User: How does a small protein grip a surface where aromatic rings and prolines lie among charged side chains? That is the problem posed by this site on a JAB domain-containing protein from a Candidatus Rokubacteria bacterium.

The target sequence is: MILTAEEISAIREHAEADYPRECCGVVLTNGVERRLMRFRNSQDEMHRRDPAKFPRDATRAYYVDGADQRKMYDLMDKGFELSVIYHSHPDTDAYFSPTDKDQAAPPPTREPVWPGITYVVLSVRKGCAAECAAFRWADATGDFVEVHRAPAGGSGRV

The starting binder, a 74-residue minibinder, is: RDIMRQFHKVIELADGVYVFVNIIERGGVFTFYIKKIIEGGPVSNPPEAHKTRSREEMLRIIEEAKEEALRLAQ

Predicted starting complex, target first:
């Protein structure tokens, strides 16, 4: 199980509510409890502030501000660990793009920042949550691999 | 079959100035990630990625990142 039915439902709502902007968030667990954190996408603010450094708006990128990142790290200090990082792709496929890979396994090392977690990408087409896919780092190939896919209109399993 | 050890911590340097460090040790090699977080200012995203066999070099790079975060906050 990657996500509970409640988590999948909440993430779909988040993705639809933020459309046509990308949504983002995380699931943390301490092995007993699970916590879903839905982040606000601050990418439009970064794009307005410095368009040379942040050339994309929130329809094509996401940015989590420092205050929200601190909240996540505070939970980790209390024994929670990252289980899932998710984001949405407005009007495009649920795939793990080169940009997504650069964030998850950044140069120059190109090794995963979070080697054991699952990345979930949710497609949102014309304002409606569609297919989603899950990706994990595979040491054997040195790359992220798709480990699960739920088609558009799926039941929300896995 | 190398044992992997992982350590992460948020370090507060001043009011609103933080460094997050995530260190993965495997087979005597440190792969580590540093985020500088400045409230009202920039956040490193993606994190700075580093790799070394030297614990001393790793600690020096982390200290340099702390100093840089404080300078950027000025």
């Amino acid at each position: 199980m990657i996500l509970t039915a409640e988590e999948i439902s909440a993430i779909r709502e988040h993705a639809e509510a933020d459309y046509p902007r990308e949504c983002c968030g995380v699931v943390l667990t301490n092995g007993v409890e699970r916590r879903l954190m839905r982040f606000r996408n601050s990418q439009d603010e970064m794009h307005r502030r410095d368009p040379a450094k942040f050339p994309r708006d929130a329809t094509r990128a996401y940015y989590v501000d420092g205050a929200d990142q601190r909240k996540m790290y505070d939970l980790m200090d209390k024994g929670f660990e990252l289980s899932v990082i998710y984001h949405s792709h407005p009007d495009t496929d649920a795939y793990f793009s080169p940009t997504d890979k650069d964030q998850a396994a950044p140069p120059p090392t190109r090794e995963p920042v979070w080697p054991g977690i699952t990345y979930v990408v949710l497609s949102v087409r014309k304002g409606c949550a569609a297919e989603c896919a899950a990706f994990r780092w595979a040491d054997a190939t040195g790359d992220f691999v798709e480990v699960h896919r739920a088609p558009a209109g799926g039941s929300g399993r896995v | 079959r190398d044992i992997m050890r992982q350590f992460h911590k948020v370090i507060e340097l001043a009011d609103g100035v933080y460094v997050f460090v995530n260190i993965i040790e495997r087979g005597g090699v440190f792969t580590f990630y540093i985020k500088k977080i400045i409230e009202g200012g920039p956040v490193s995203n993606p994190p700075e990625a580093h790799k070394t066999r030297s614990r001393e070099e790793m600690l020096r790079i982390i200290e340099e990142a702390k100093e840089e975060a404080l300078r950027l906050a000025q």

Expert: The binder has to cover the greasy patches without leaving polar groups buried and unpaired. Every structure and binding outcome here is a computed prediction, not an experimental measurement. Each design edits the binder and is compared with the working design, the best one so far.

User: Binder F20, in strand 2, packs against target Y73 and W114. How does F20Y affect recognition?

Expert: Predicted recognition suffers, and the binder is no longer placed with confidence. The added hydroxyl may lack room or a polar partner beside those two rings.

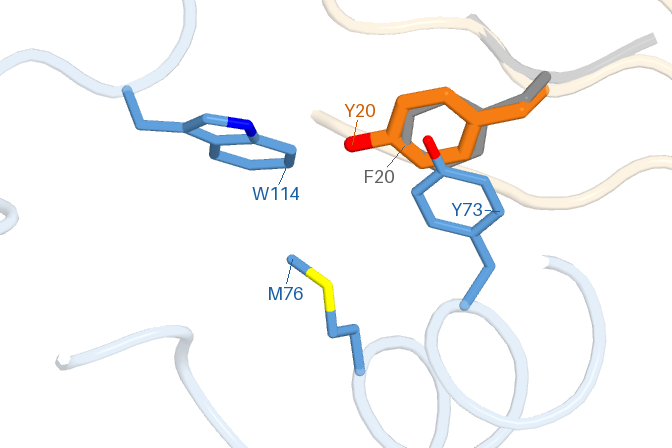
F20Y near target Y73, M76 and W114, with the old side chain gray, the new one orange and target residues blue. These views use one predicted model apiece and draw its polar contacts as dashes; the text goes by what most predictions agree on, which may be fewer bonds.

User: Binder loop residue E39 forms a salt bridge with target R70. Does E39D loosen the hold?

Expert: No, the modelled hold is about the same. The shorter aspartate still pairs with R70, and binder T31 picks up target T109. The working design keeps E39.

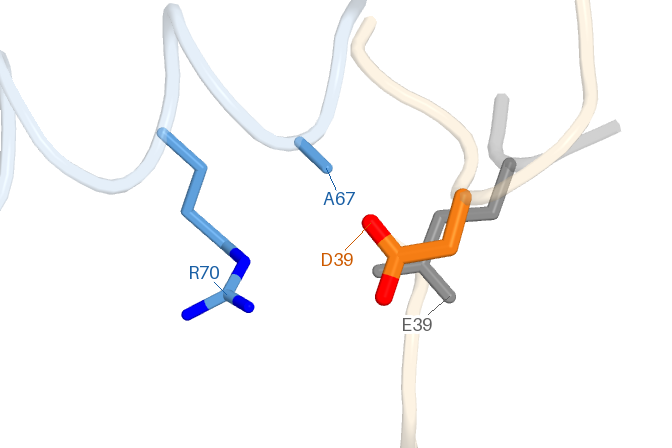
E39D with target A67 and R70.

User: In strand 4, binder K51 lies against target T109 and pairs with E111. Is K51N better, worse or the same?

Expert: Worse, by prediction. Asparagine still touches T109, but the salt bridge is gone. Binder T31 trades its hydrogen bond to E111 for packing, and binder N22 slips off target W114. The lost charge pair probably helps secure this edge.

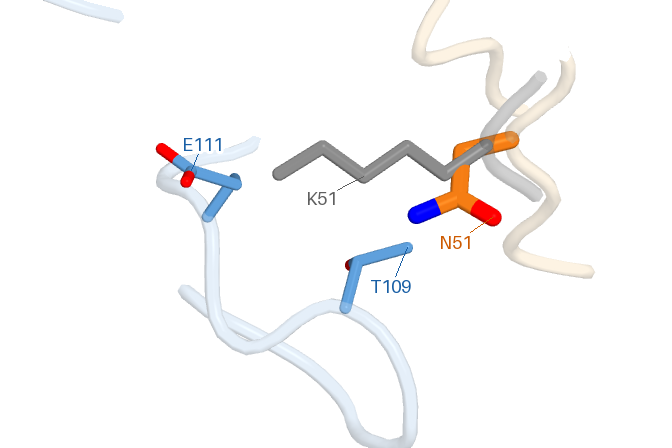
K51N with target T109 and E111.

User: What does E39K do to recognition, reversing the charge that pairs with target R70?

Expert: Computed recognition is essentially unchanged. The lysine finds no lasting partner, while binder T31 again reaches target T109. The salt bridge seems dispensable, perhaps because a loop side chain can turn toward water. The edit is not kept.

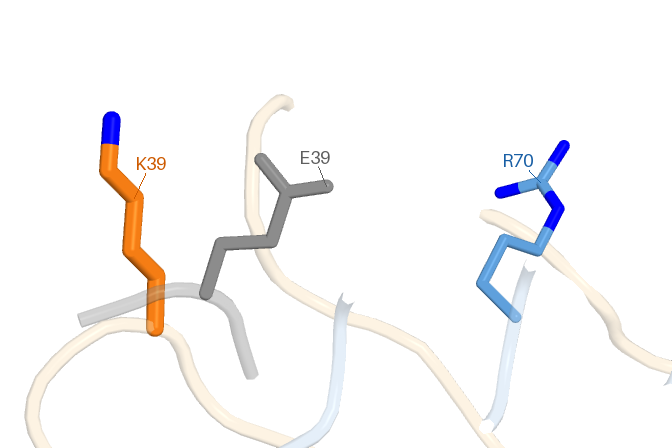
E39K with target R70.

User: Binder A49, in strand 4, only grazes the target loop from P106 to T109. Does A49E weaken the hold?

Expert: Yes, the predicted hold is greatly reduced, and no reliable arrangement emerges. A long, charged side chain may fit poorly against these prolines, with target E111 nearby.

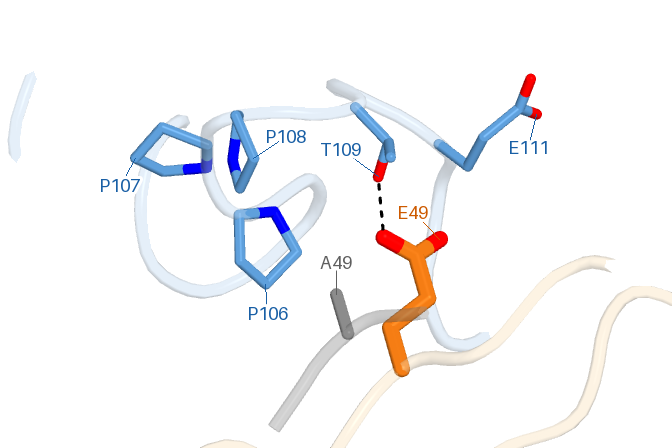
A49E with target P106, P107, P108, T109 and E111.

User: Binder K35, in strand 3, hydrogen-bonds to target Q69. How does K35M compare with the working design?

Expert: About the same in the prediction, so K35 stays. Methionine just brushes target Q69 and Y73, and binder K51 leaves target T109. The hydrogen bond to Q69 apparently contributes little.

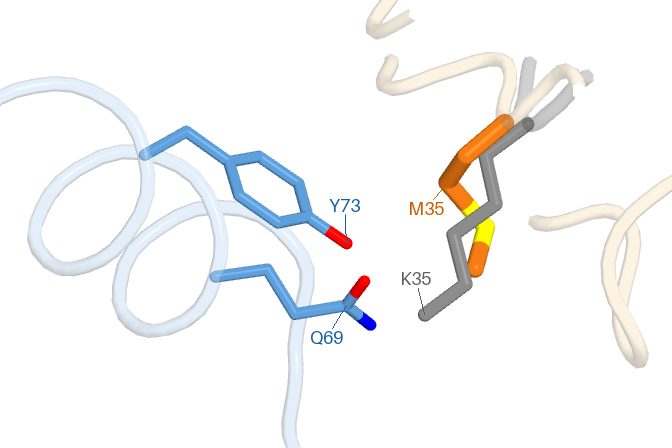
K35M with target Q69 and Y73.

User: In strand 1, binder H8 packs against target M76 and hydrogen-bonds to E81, while binder H50 skims target T109. What happens to recognition with H8N+H50A?

Expert: It is predicted to suffer. N8 loses the bond to E81 and hardly reaches target M76 or W114. A50 still skims T109, though binder K51 comes off it. Losing the histidine's contacts at position 8 is the likelier cause, but the edits are not separated.

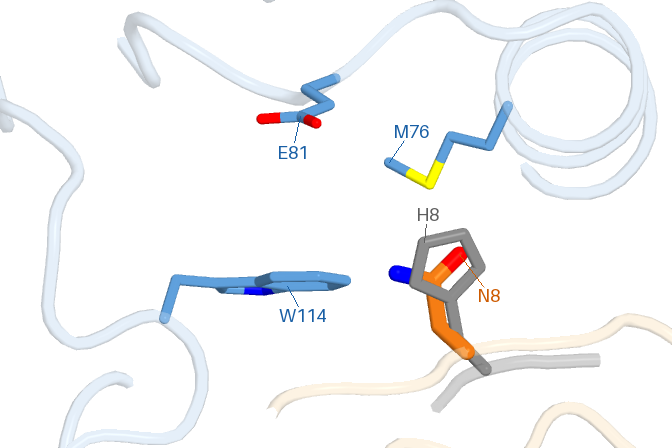
H8N with target M76, E81 and W114.

User: Does A49Q, replacing the alanine that grazes target P106 to T109, reduce the hold?

Expert: Yes, the expected hold is weaker, though the drop is smaller than with glutamate. Q49 packs against T109 and hydrogen-bonds to it, so the new contacts don't explain the loss. Both results suggest that bulk is unwelcome here, and negative charge more so.

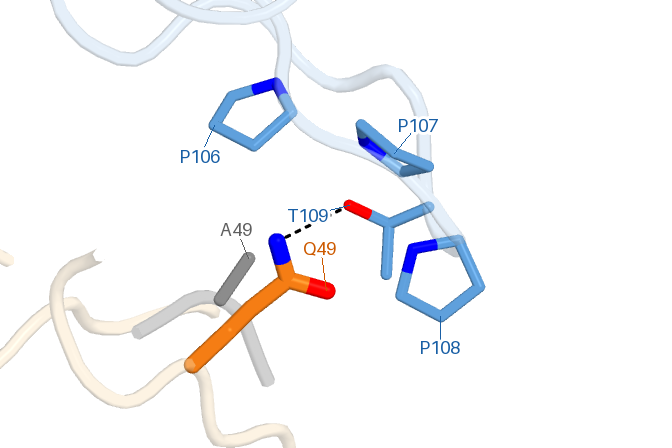
A49Q with target P106 to T109.

User: Binder Y18, in strand 2, lies against target R70 and hydrogen-bonds to it, and binder K35 bonds to target Q69. Is Y18E+K35M better, worse or the same?

Expert: It is predicted to be worse, with the binder's position uncertain. K35M alone makes little difference, which points to Y18E or the combination. Glutamate could pair with arginine in principle, but it offers no flat ring to lie against.

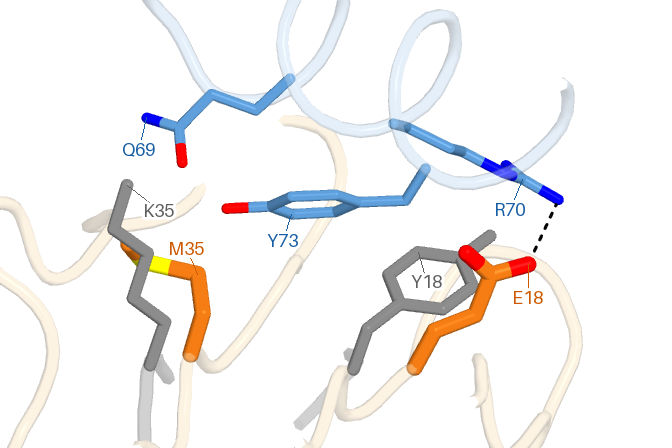
Y18E+K35M with target Q69, R70 and Y73.

User: Binder Q6, in strand 1, lightly touches target V113, W114 and P115, and binder loop residue G41 grazes target R49. How does recognition respond to Q6N+G41D?

Expert: It looks essentially the same in the model. Neither new residue keeps a steady contact, so both positions seem peripheral. Binder E39 and P42 gain packing against target A67 and M46 respectively, while binder K51 leaves target T109. Neither edit is kept.

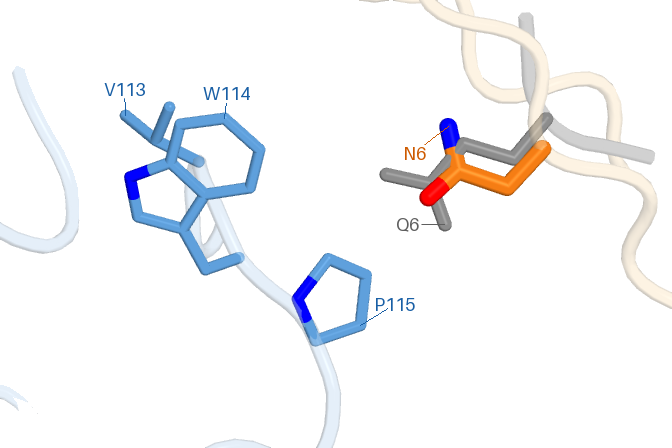
Q6N with target V113, W114 and P115.

User: Binder N22, in strand 2, hydrogen-bonds to the backbone of target V113 and rests on W114. Does N22Y+K35N, which also replaces the lysine bonded to target Q69, weaken the hold?

Expert: Yes, the computed hold falls sharply, and the model settles on no dependable complex. Tyrosine may be too large to sit where asparagine meets the backbone, although K35N could share the blame.

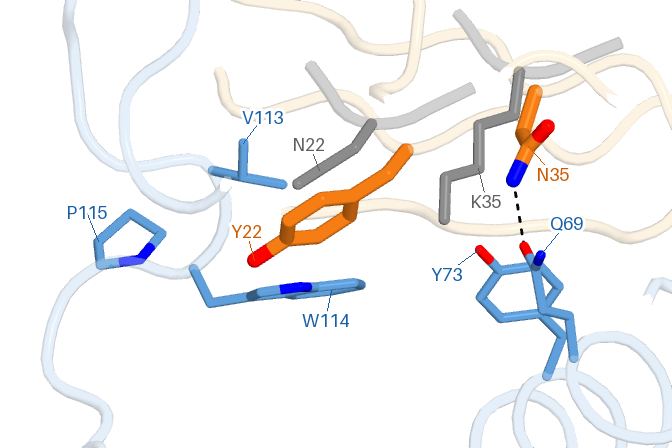
N22Y+K35N with target Q69, Y73, V113, W114 and P115.

User: Binder loop residue M4 packs against target P115, and binder K35 bonds to target Q69. Where does M4R+K35L stand against the working design?

Expert: Far worse in the prediction, with no trustworthy placement. Arginine brings charge to a nonpolar contact, and branched leucine may fit where methionine does only with difficulty. Either edit could be responsible.

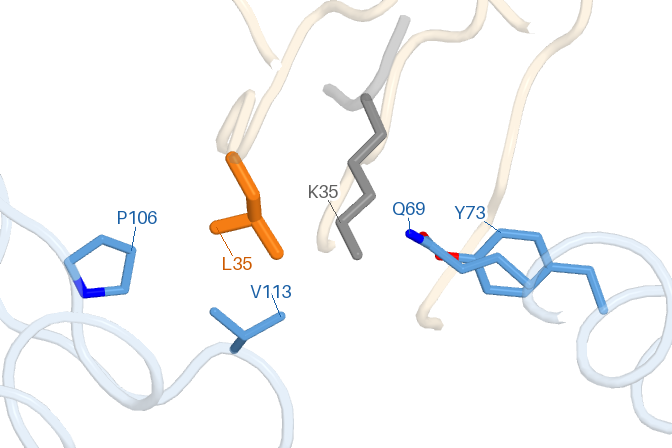
K35L laid onto the earlier design's pose, with target Q69, Y73, P106 and V113.

User: Y18F removes the hydroxyl from the binder ring that packs against and hydrogen-bonds to target R70. What is the effect on recognition?

Expert: Predicted recognition is much the same, and Y18 stays. Phenylalanine still lies against R70 without the hydrogen bond, and binder K51 comes off target T109. Taken with the glutamate design, this suggests the ring matters more than the hydroxyl.

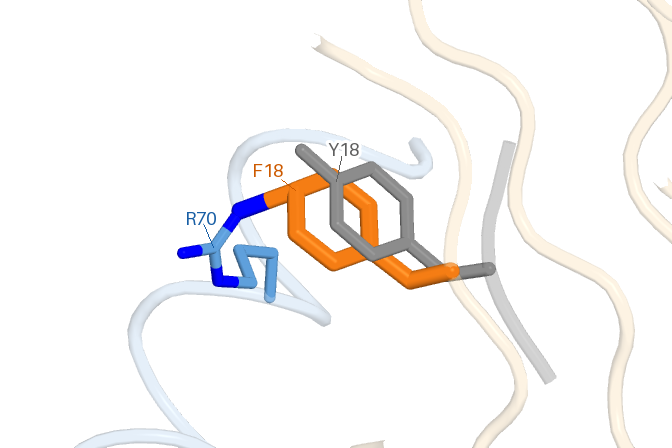
Y18F with target R70.

User: Binder I24, in strand 2, packs against target P115. Does I24L reduce the hold?

Expert: No, the modelled hold is about equal. Leucine covers P115 too, so either nonpolar shape seems to serve. Binder M4 loses its contact with that proline, and binder V43 gains packing against target Y63. The working design keeps I24.

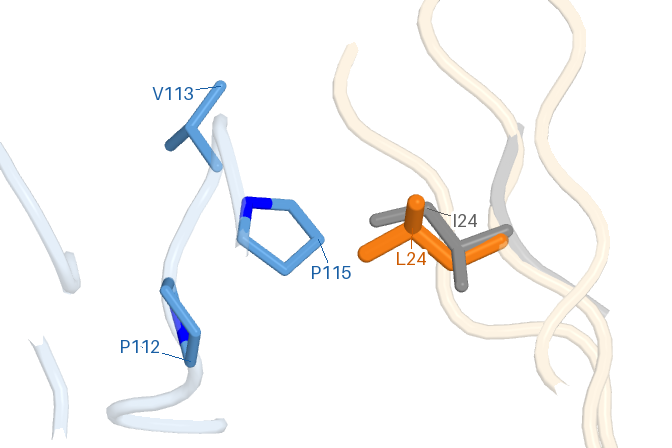
I24L with target P112, V113 and P115.

User: Binder A49 grazes target P106 to T109, and binder H50 skims T109. Is A49R+H50D better, worse or the same?

Expert: Far worse, as computed, and the binder has no convincing position. Arginine fits the pattern of longer side chains faring poorly at position 49, but H50D may contribute too.

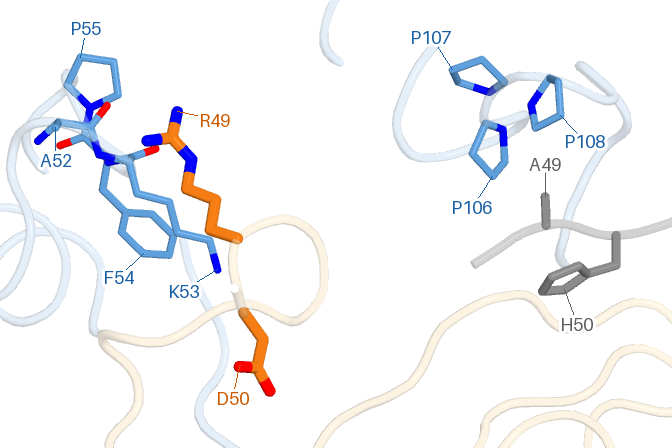
A49R+H50D laid onto the earlier design's pose, with target A52 to P55 and P106 to P108.

User: Binder Y33, in strand 3, packs against target P106 and V113 and hydrogen-bonds to the backbone of E111 and P112. How does Y33F affect recognition?

Expert: Predicted recognition improves greatly, and this becomes the working design. F33 gives up the hydrogen bonds and packs against all four residues. Binder T31 switches from bonding with target E111 to packing against it, and binder K51 leaves target T109. Binder P46 gains target Q103, and binder A49 gains target P106. The hydroxyl may cost more to bury than its bonds repay, or keep the ring from settling into the loop.

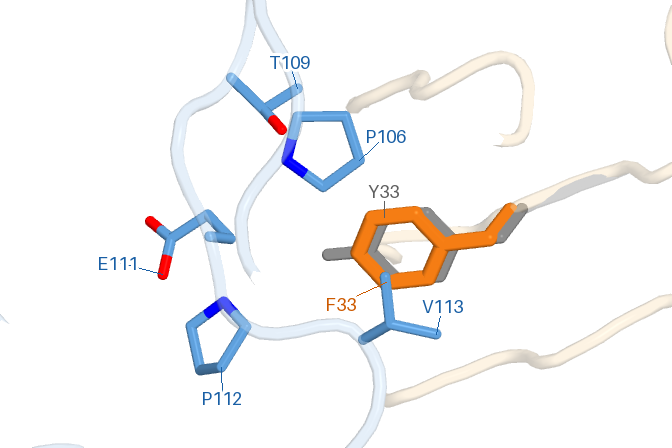
Y33F with target P106, T109, E111, P112 and V113.

User: Binder F33 now packs against target P106 and E111 to V113, and binder K51 pairs with E111. Does F33G+K51R loosen the hold?

Expert: Yes, the expected hold is far weaker, and the binding arrangement becomes uncertain. Arginine keeps the positive charge, whereas glycine removes the whole ring and can destabilise a strand. F33G is the likelier culprit, though it is not tried alone.

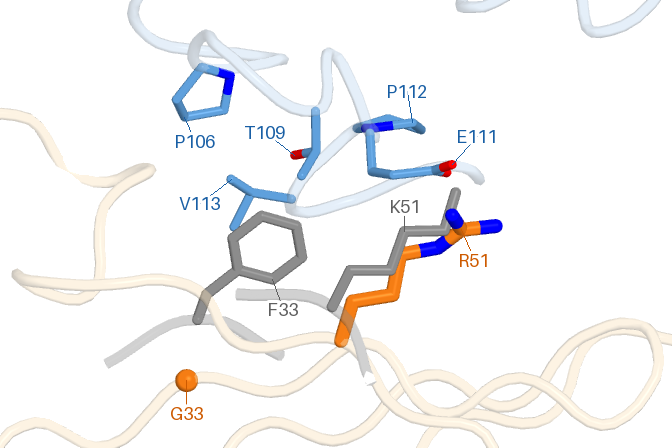
F33G+K51R with target P106, T109, E111, P112 and V113.

User: Binder H8 touches target M76 and bonds to E81, while binder loop residue V43 brushes target Y63 and Q69. How does H8M+V43L compare?

Expert: It is predicted to be worse. M8 lies against target W114 instead, and L43 against target M46. Binder P46 loses target Q103, and binder P47 and A49 lose target P106. Both designs that replace H8 lose the E81 bond and decline, which suggests it matters, but each carries a second edit.

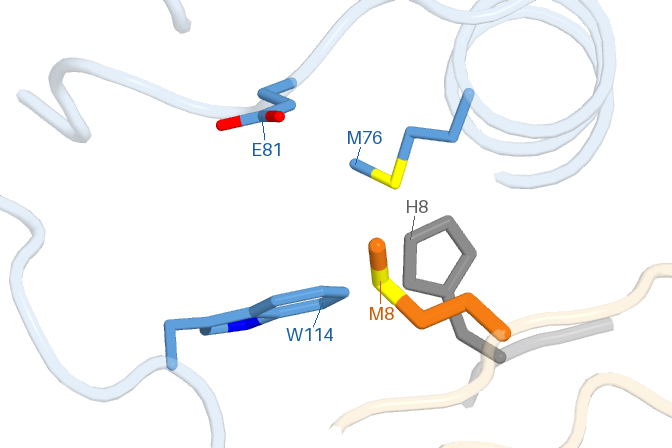
H8M with target M76, E81 and W114.

User: Binder V10, in strand 1, packs against target Y73 and D77, and binder G41 grazes target R49. What does V10N+G41K do to recognition?

Expert: Recognition is predicted to improve, and both edits enter the working design. N10 stays against Y73, hydrogen-bonds to target D74 and makes a backbone hydrogen bond with D77. K41 has no steady partner, but binder P42 now packs against target M46 and binder V43 makes a backbone hydrogen bond with target Y63, while binder A49 loses target P106. An amide plausibly suits the acidic patch better than valine, though G41K may also help by reshaping its loop.

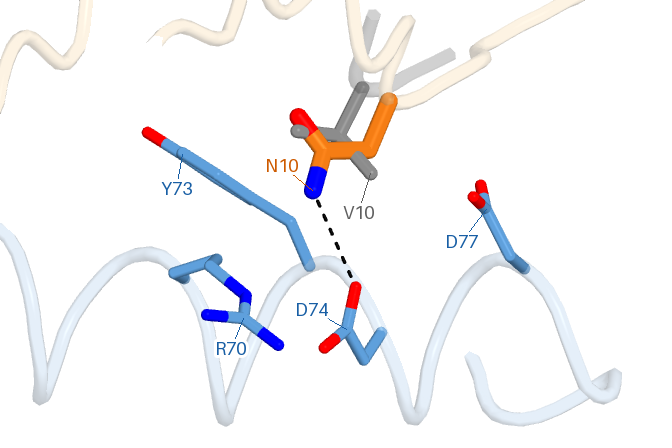
V10N with target R70, Y73, D74 and D77.

User: Which design is best overall?

Expert: The one carrying V10N+Y33F+G41K. Its predicted binding is far better than the starting binder's, and its interface is modelled with confidence.

Its sequence is: RDIMRQFHKNIELADGVYVFVNIIERGGVFTFFIKKIIEGKPVSNPPEAHKTRSREEMLRIIEEAKEEALRLAQ

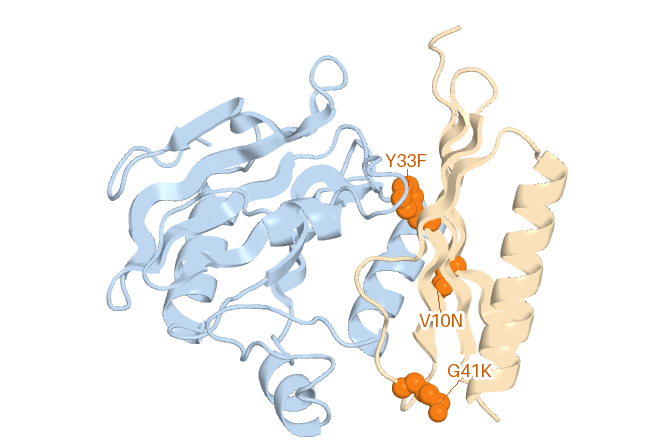
The whole final complex, with the target pale blue, the binder pale orange and side chains that differ from the start as orange spheres.

User: What does this target want from a binder?

Expert: The predictions favor strands that present plain aromatic rings at the core of the interface. Phenylalanine suits binder position 33, against target P106 and E111 to V113, and position 20, against target Y73 and W114. Tyrosine does worse at both, while either ring serves at position 18 against target R70.

Around that core, they favor lysine at binder position 51 for target E111. On the less certain evidence of paired edits, they also favor histidine at 8 for target M76 and E81, asparagine at 22 for the backbone of target V113, and asparagine at 10 for target D74 and D77. Nonpolar side chains at binder positions 4 and 24 cover target P115. Binder position 39 tolerates either charge, and 35 accepts methionine.

The changes to avoid are hydroxyls on the core rings, stripping the ring from binder position 18 or 33, and long side chains at binder position 49, where alanine fares best beside the target's prolines. In these predictions, an extra hydrogen bond helps little unless the side chain making it also fits.